# Substitutions in a minibinder for mRNA-capping enzyme subunit beta

The target is mRNA-capping enzyme subunit beta from Nosematidae.

Target sequence: MEFLNSKRNTTTDVWEIIKSELAGTSSVKYEVEARLGRIHSKDTDSRLHLNSLTPVIFRKLPRKYVFVPGVDKWDIKPMQKGLESFPMETMQDCFKYLSDGNRIRYVNNRLIFCEKKRKIKVLDIYFPEMKYDVRISVMTEEKQMGRMSNSKVNFVRHRDRTSYNDGVFNYDFTVVTNEDTVTYEVEIEVDDPNYSIERFIRRFTELNVQKRM

Starting binder: DVDFDRITLDELEDLVDDEDNYIYMAFQQFKRRARRRGVRASYREILRMFLARLRAEQRRERR

This is the structural model for those sequences.
């Protein structure tokens, strides 16, 4: 039996688990992304607090917890500062969710079409020494085969996105507005299917914020 | 294509836990409004109230 390992070995185990779970996602058919947010306990409606010195990976988030995407507004500009040397693009779109379950996307007031993404794998990572947690999602894109509908619009979601691209990853900073809420979403999307998983982990870790003492 | 008259509370919970689903966003809004009104209920109780609201809205649209 092996003795207890150092904290360095524990960090290595976390990376190896993520690498194992993401193995085989180096393909154009998959979309891979990491979202910053907070894992909430449903009982407290606030960020999970675990007595852990090392990150904790959930292959399946327990039902008592939920991942809440988004970061504090004032962290956006500091995060962007590290990316300013990369090419930058902006985009605005609008999603309208219909009562029949369809979703319609508009870009610059032009209808694009309905599409649906299917999550095939989700990993949630709790970072005890950082401000934010991370959800890694692996998805496939499914086009909606439905008809154009005159159904009632149930929900409208406006997005104002700034994206930086380093040749391998897109770093997306999105202001999301719906009826009475504004949220600030931060994502790292894989743009090169031959990406390094270790570099992916480093990037979303470096983008994160250390807890204040 | 969700039929809210047929789903269980656990199935609704799976929908409201999916941050890419608009039902998640609607539930966050529902919780916020309930908190503003002073509702003090467990998560499951609030989820039950939300399902009742969704069912009522669905029936109104089918008329």
């Amino acid at each position: 039996m092996e003795f207890l390992n150092s904290k360095r070995n524990t960090t290595t185990d976390v990376w190896e688990i993520i690498k194992s779970e993401l193995a085989g996602t180096s393909s154009v058919k998959y979309e891979v992304e990491a979202r910053l947010g907070r894992i909430h306990s449903k009982d407290t409606d606030s960020r999970l607090h675990l007595n852990s010195l090392t990150p904790v990976i959930f292959r399946k988030l327990p039902r008592k917890y939920v991942f809440v995407p988004g970061v504090d507004k004032w962290d956006i500009k500091p995060m962007q500062k590290g990316l300013e040397s990369f090419p930058m693009e902006t985009m605005q779109d609008c999603f309208k969710y219909l009562s029949d379950g369809n979703r319609i996307r508009y870009v610059n007031n032009r209808l694009i079409f309905c599409e649906k993404k299917r999550k095939i794998k989700v990993l949630d990572i709790y970072f005890p020494e950082m401000k934010y947690d991370v959800r890694i999602s692996v998805m496939t894109e499914e086009k909606q085969m439905g008809r154009m509908s005159n159904s009632k619009v149930n929900f409208v979601r406006h997005r104002d996105r700034t994206s930086y691209n380093d040749g391998v990853f897109n770093y997306d900073f999105t202001v999301v507005t719906n009826e009475d809420t504004v949220t600030y979403e931060v994502e790292i999307e894989v743009d090169d299917p031959n990406y390094s998983i270790e570099r992916f982990i480093r990037r979303f870790t470096e983008l994160n914020v250390q807890k204040r003492m | 294509d969700v039929d809210f008259d047929r789903i269980t509370l656990d199935e609704l919970e799976d929908l409201v836990d999916d941050e890419d689903n608009y039902i998640y966003m609607a539930f966050q809004q529902f919780k916020r409004r309930a908190r503003r009104r002073g509702v003090r209920a467990s998560y499951r109780e609030i989820l039950r109230m939300f399902l009742a609201r969704l069912r009522a809205e669905q029936r109104r649209e089918r008329r």

Every structure here is a prediction, and every effect on binding is computed from those models rather than measured.

## R35H

Binder Arg35, in helix 2, forms a salt bridge with target Asp45. How does a candidate with histidine here compare with the starting design, our initial baseline?

Result: Predicted binding is unchanged, and the baseline stays. His35 only grazes Asp45, and binder Gln29 and Arg33 lose their bonds to target Asp180. The Arg35 salt bridge appears dispensable.

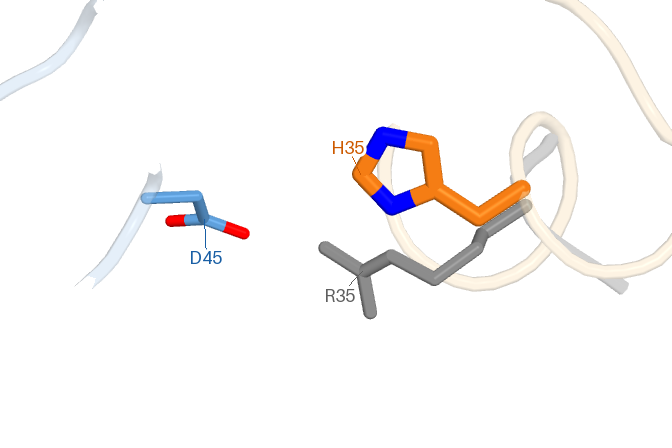
R35H beside target Asp45, with the old side chain in gray, the new one in orange and the target in blue. Dashes in these pictures mark polar contacts in a single prediction; the discussion ignores those that don't recur across predictions.

## E13A

In helix 1, binder Glu13 makes salt bridges with target Lys42 and Arg63 and lies against the latter. What happens when it becomes alanine?

Result: The candidate ranks lower, so Glu13 stays. Ala13 has no stable contact with the target. Either the lost charge or the lost reach could be responsible, since alanine removes both.

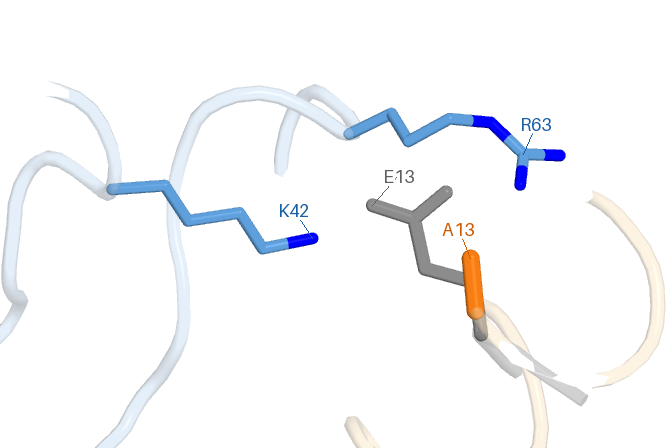
E13A with target Lys42 and Arg63.

## E61R

Binder Glu61, in helix 3, only brushes target Ser99 and Lys152. What does reversing its charge do?

Result: The substitution is predicted to be harmless, but is not carried forward. Arg61 hydrogen-bonds to target Asn154 and rests against Lys152, whose like charge may cancel the benefit of the added contact.

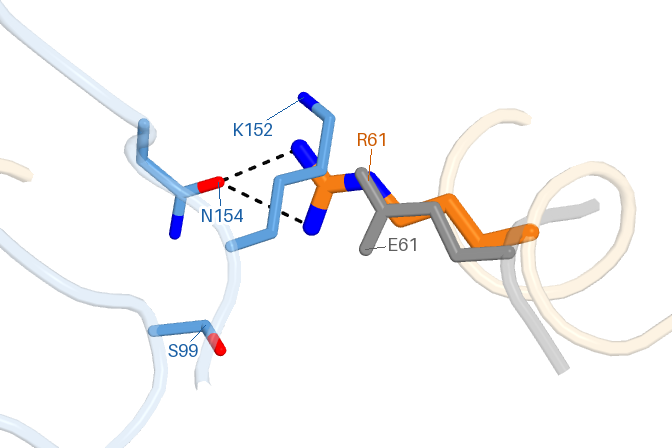
E61R with target Ser99, Lys152 and Asn154.

## R32V

Binder Arg32, in helix 2, leans on target Thr181. How does a short, branched valine fare in its place?

Result: The candidate ranks about level with the baseline, which keeps Arg32. Valine still meets Thr181, suggesting that this contact needs neither a charge nor a long side chain.

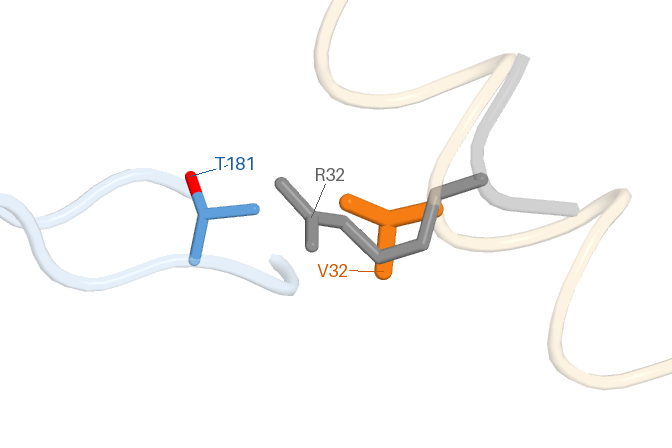
R32V with target Thr181.

## R35M

This candidate replaces binder Arg35, the salt-bridge partner of target Asp45, with flexible, uncharged methionine. Does the ranking move?

Result: The calculation has no clear preference, and Arg35 remains. Met35 makes only faint contact with Asp45, and the backbone of binder Asp10 loses its hydrogen bond to target Arg63. As with histidine, giving up the salt bridge seems to cost little, as is common for ion pairs exposed to water.

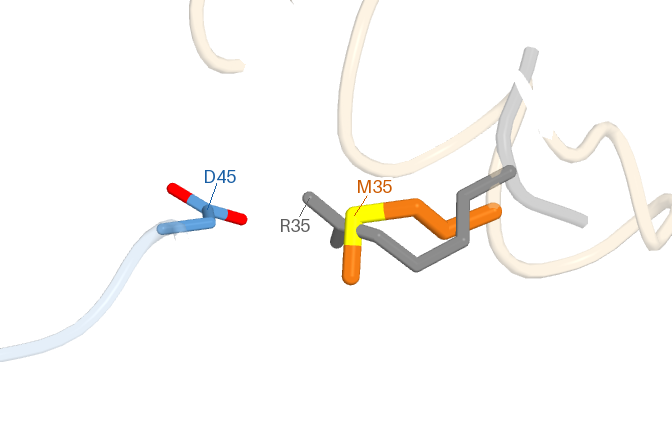
R35M with target Asp45.

## Q29E

Binder Gln29, in helix 2, hydrogen-bonds to target Asp180. What follows when glutamate brings a negative charge in nearly the same shape?

Result: Predicted binding is about the same, so the substitution is not kept. Glu29 touches target Asn178, Asp180 and Thr181 and hydrogen-bonds to the Asp180 backbone. These gains may be offset by repulsion from target Glu179 and Asp180, and by binder Arg36 losing its salt bridge to Asp180.

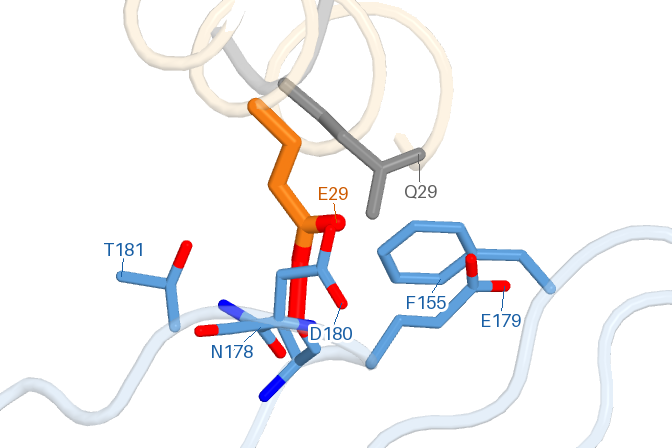
Q29E with target Asn178, Glu179, Asp180 and Thr181.

## Y22W

Binder Tyr22, in helix 2, sits against the rings of target Tyr97 and Phe155. How does the larger tryptophan compare?

Result: Predicted binding is improved, and Y22W joins the baseline. Trp22 shifts its contact to target Asn154, while binder Asp1 gains contact with target Ser99 and a hydrogen bond to the backbone of target Asp100. The broader ring may fill this site better, though the contacts alone do not establish that.

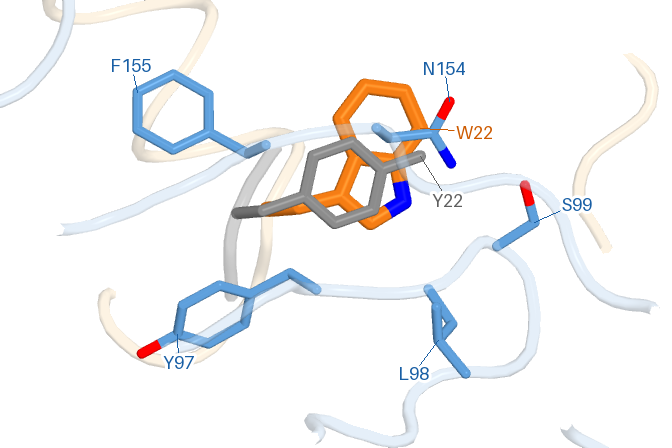
Y22W with target Tyr97, Ser99, Asn154 and Phe155.

## Y43E

In helix 3, binder Tyr43 lies along target Lys42. What is the effect of putting glutamate next to that lysine?

Result: This candidate is a poorer predicted binder than the Y22W baseline and is set aside. Glu43 still touches Lys42, but forms no salt bridge and sits near target Asp45. Repulsion between the acids and loss of the ring's surface are both plausible causes.

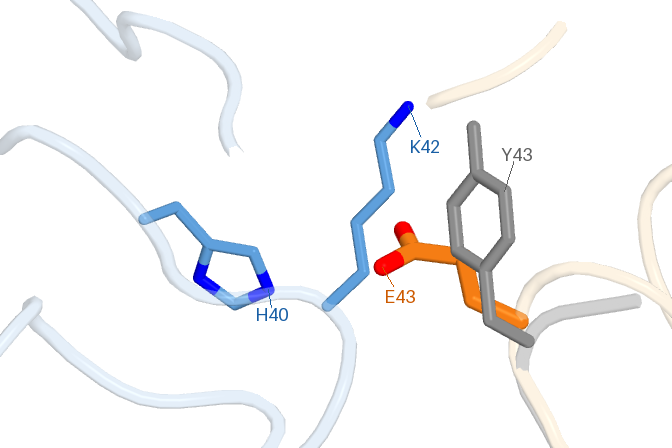
Y43E with target His40 and Lys42.

## Q29K

In the current baseline, binder Gln29 hydrogen-bonds to target Glu179. How does a positive lysine do beside this acidic loop?

Result: The ranking is essentially unchanged, and Gln29 stays. Lys29 forms a salt bridge with Glu179, but binder Arg33 loses its bridges to target Glu179 and Asp180. The lysine seems to take over from a neighbor with no net gain.

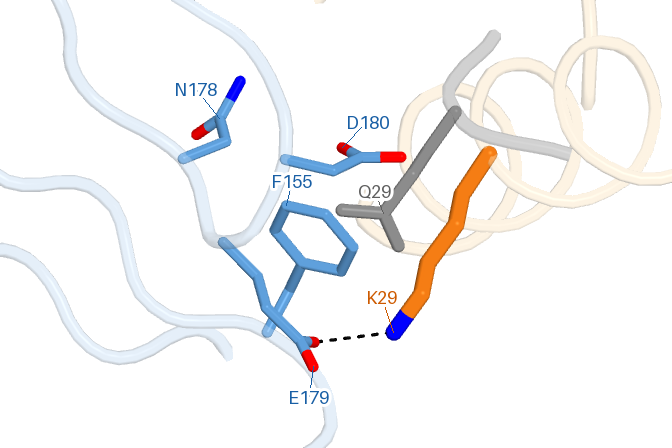
Q29K with target Asn178, Glu179 and Asp180.

## Q29W

Binder Gln29, with its hydrogen bond to target Glu179, now gives way to tryptophan. What does an aromatic ring do here?

Result: The substitution is disfavored by the calculation and dropped. Trp29 hardly reaches Glu179, and the losses elsewhere include binder Arg33's salt bridge to that residue. Since glutamate and lysine are both tolerated, the likely problem is a rigid, bulky ring beside a polar loop.

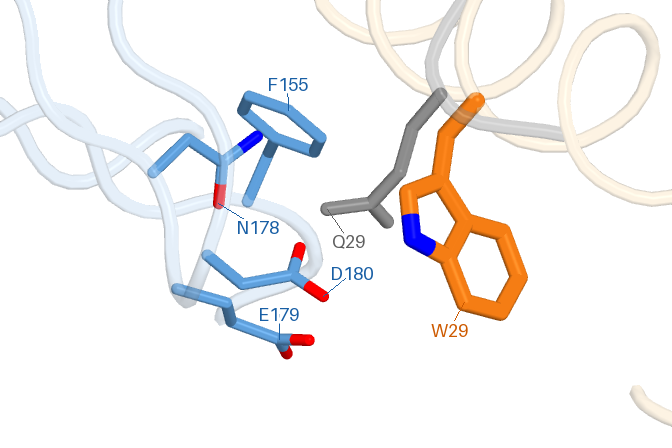
Q29W with target Phe155, Asn178, Glu179 and Asp180.

## D1N

At the binder's N-terminus, Asp1 touches target Ser99 and hydrogen-bonds to the backbone of target Asp100. What changes with neutral asparagine?

Result: D1N is predicted to be harmless, with no gain, so the baseline holds. Asn1 settles against Asp100, while binder Gln29 picks up contact with target Phe155 and a hydrogen bond to the backbone of target Asn178. The terminal side chain's charge appears unimportant.

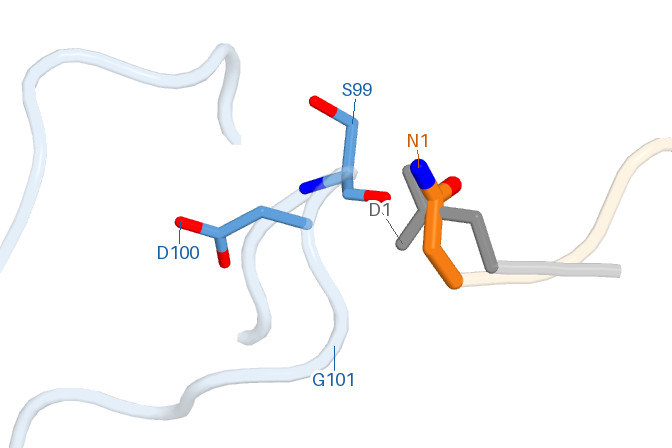
D1N with target Ser99, Asp100 and Gly101.

## W22H

Binder Trp22 rests against target Asn154. Where does a candidate with histidine, a smaller and more polar ring, rank?

Result: It ranks lower, and Trp22 is retained. His22 contacts target Tyr97 instead, and binder Asp1 loses the contacts it gained with Y22W. Taken together, tyrosine, tryptophan and histidine suggest that this site prefers a large aromatic surface.

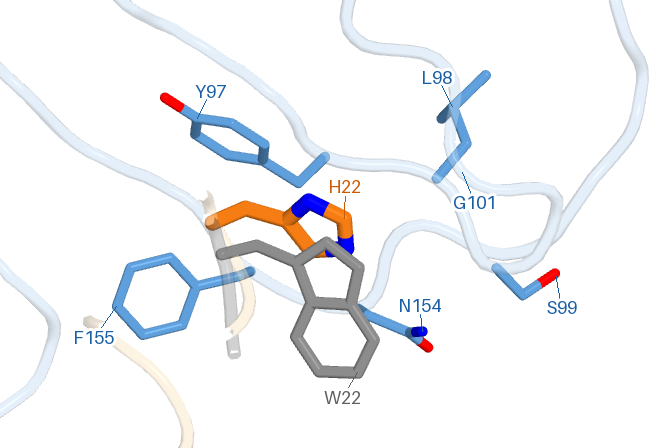
W22H with target Tyr97, Ser99, Asn154 and Phe155.

## Y24F

Binder Tyr24, in helix 2, only skims target Phe67, Val68 and Pro69. What comes of removing its hydroxyl group?

Result: The candidate is a better predicted binder and becomes the baseline, now Y22W+Y24F. Phe24 nestles against Val68 and Pro69, and binder Trp22 and Gln29 both gain contact with target Phe155. A hydroxyl is costly to bury without a partner, so removing it probably lets the ring settle onto this nonpolar patch.

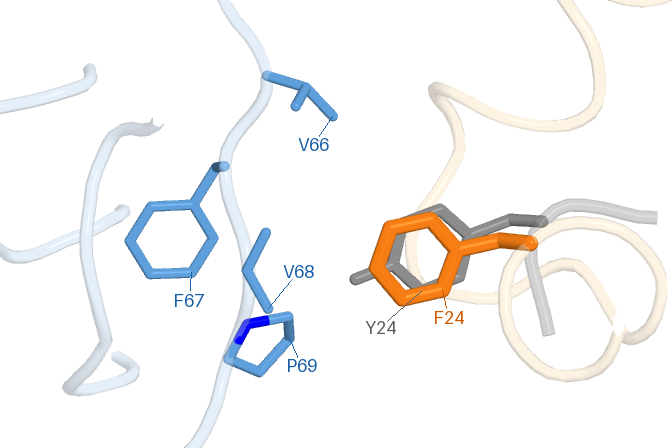
Y24F with target Phe67, Val68 and Pro69.

## E13R

Binder Glu13 still pairs with target Lys42 and Arg63. What happens when arginine reverses its charge?

Result: Predicted binding is unchanged, and the baseline keeps Glu13. Despite the nearby positive charges, Arg13 lies against Arg63 and hydrogen-bonds to its backbone. Set beside E13A, this suggests that reaching the target matters more here than the sign of the charge.

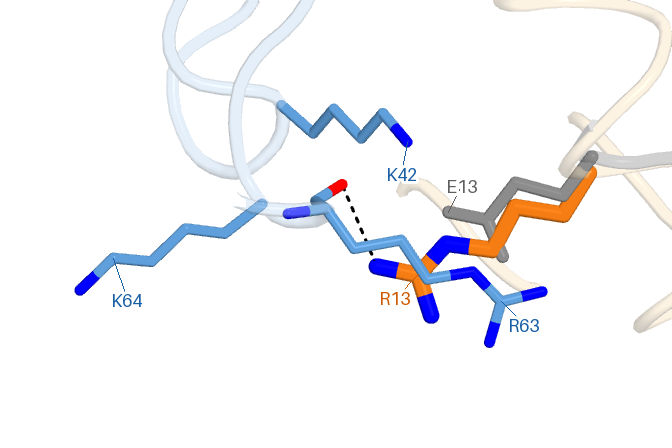
E13R with target Lys42, Arg63 and Lys64.

## M25P

Binder Met25, in helix 2, presses against target Phe155 and Arg157. How does proline fare at this position?

Result: The substitution is predicted to be harmful, so Met25 stays. Pro25 keeps contact with Phe155 but trades Arg157 for target Asn178. Binder Gln29 loses contact with Phe155, and binder Arg33 loses its salt bridge to target Glu179. Proline is shorter and lacks a backbone NH, so it may both sacrifice reach and distort the helix.

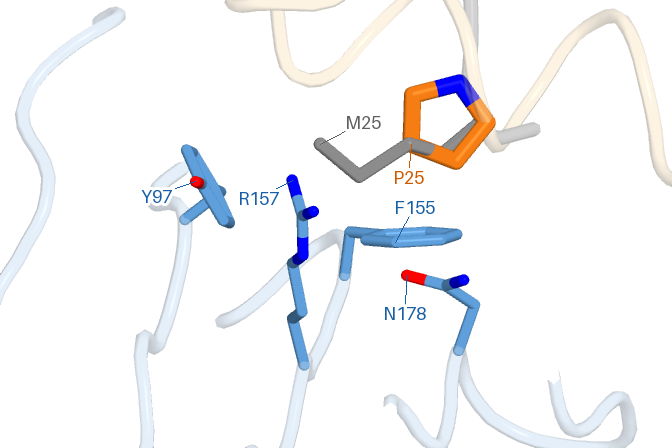
M25P with target Phe155, Arg157 and Asn178.

## Y22W+Y24F and what the predictions favor

The best design overall is Y22W+Y24F, which ranks far higher than the start and has a confidently predicted interface.

Final binder: DVDFDRITLDELEDLVDDEDNWIFMAFQQFKRRARRRGVRASYREILRMFLARLRAEQRRERR

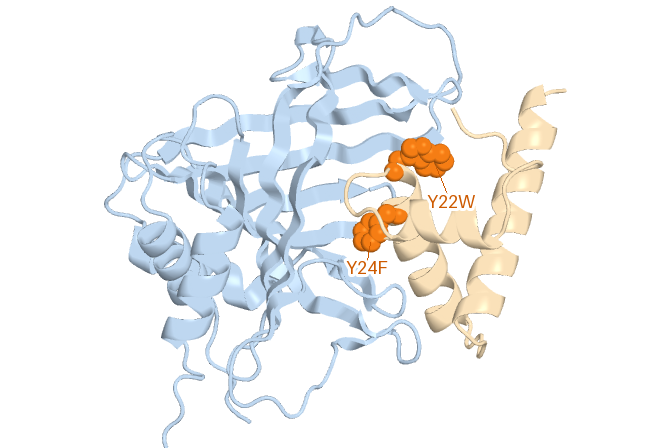
The whole final complex, with the target in pale blue, the binder in pale orange and the Y22W+Y24F side chains as orange spheres.

The predictions favor nonpolar contact from the binder's helix 2. At position 22 they prefer a large aromatic, tryptophan, against target Tyr97, Asn154 and Phe155. At position 24 they prefer phenylalanine to tyrosine against target Val68 and Pro69, and at position 25 methionine to proline against target Phe155 and Arg157. On the other helices, they favor a long side chain of either charge at position 13, reaching target Arg63, and tyrosine over glutamate at position 43, beside target Lys42.

Salt bridges accompany these contacts. The binder's acidic loop, Asp18 to Asp20, faces target Arg35, Lys119 and Arg135, while binder Arg33 and Arg36 face the target's Glu179–Asp180 loop. No candidate alters these binder residues, so their importance is untested.

Binder positions 1, 32, 35 and 61 tolerate the substitutions tried without gaining from them, and position 29 accepts flexible polar side chains of either charge. The predictions advise against alanine at 13, histidine at 22, proline at 25, tryptophan at 29 and glutamate at 43.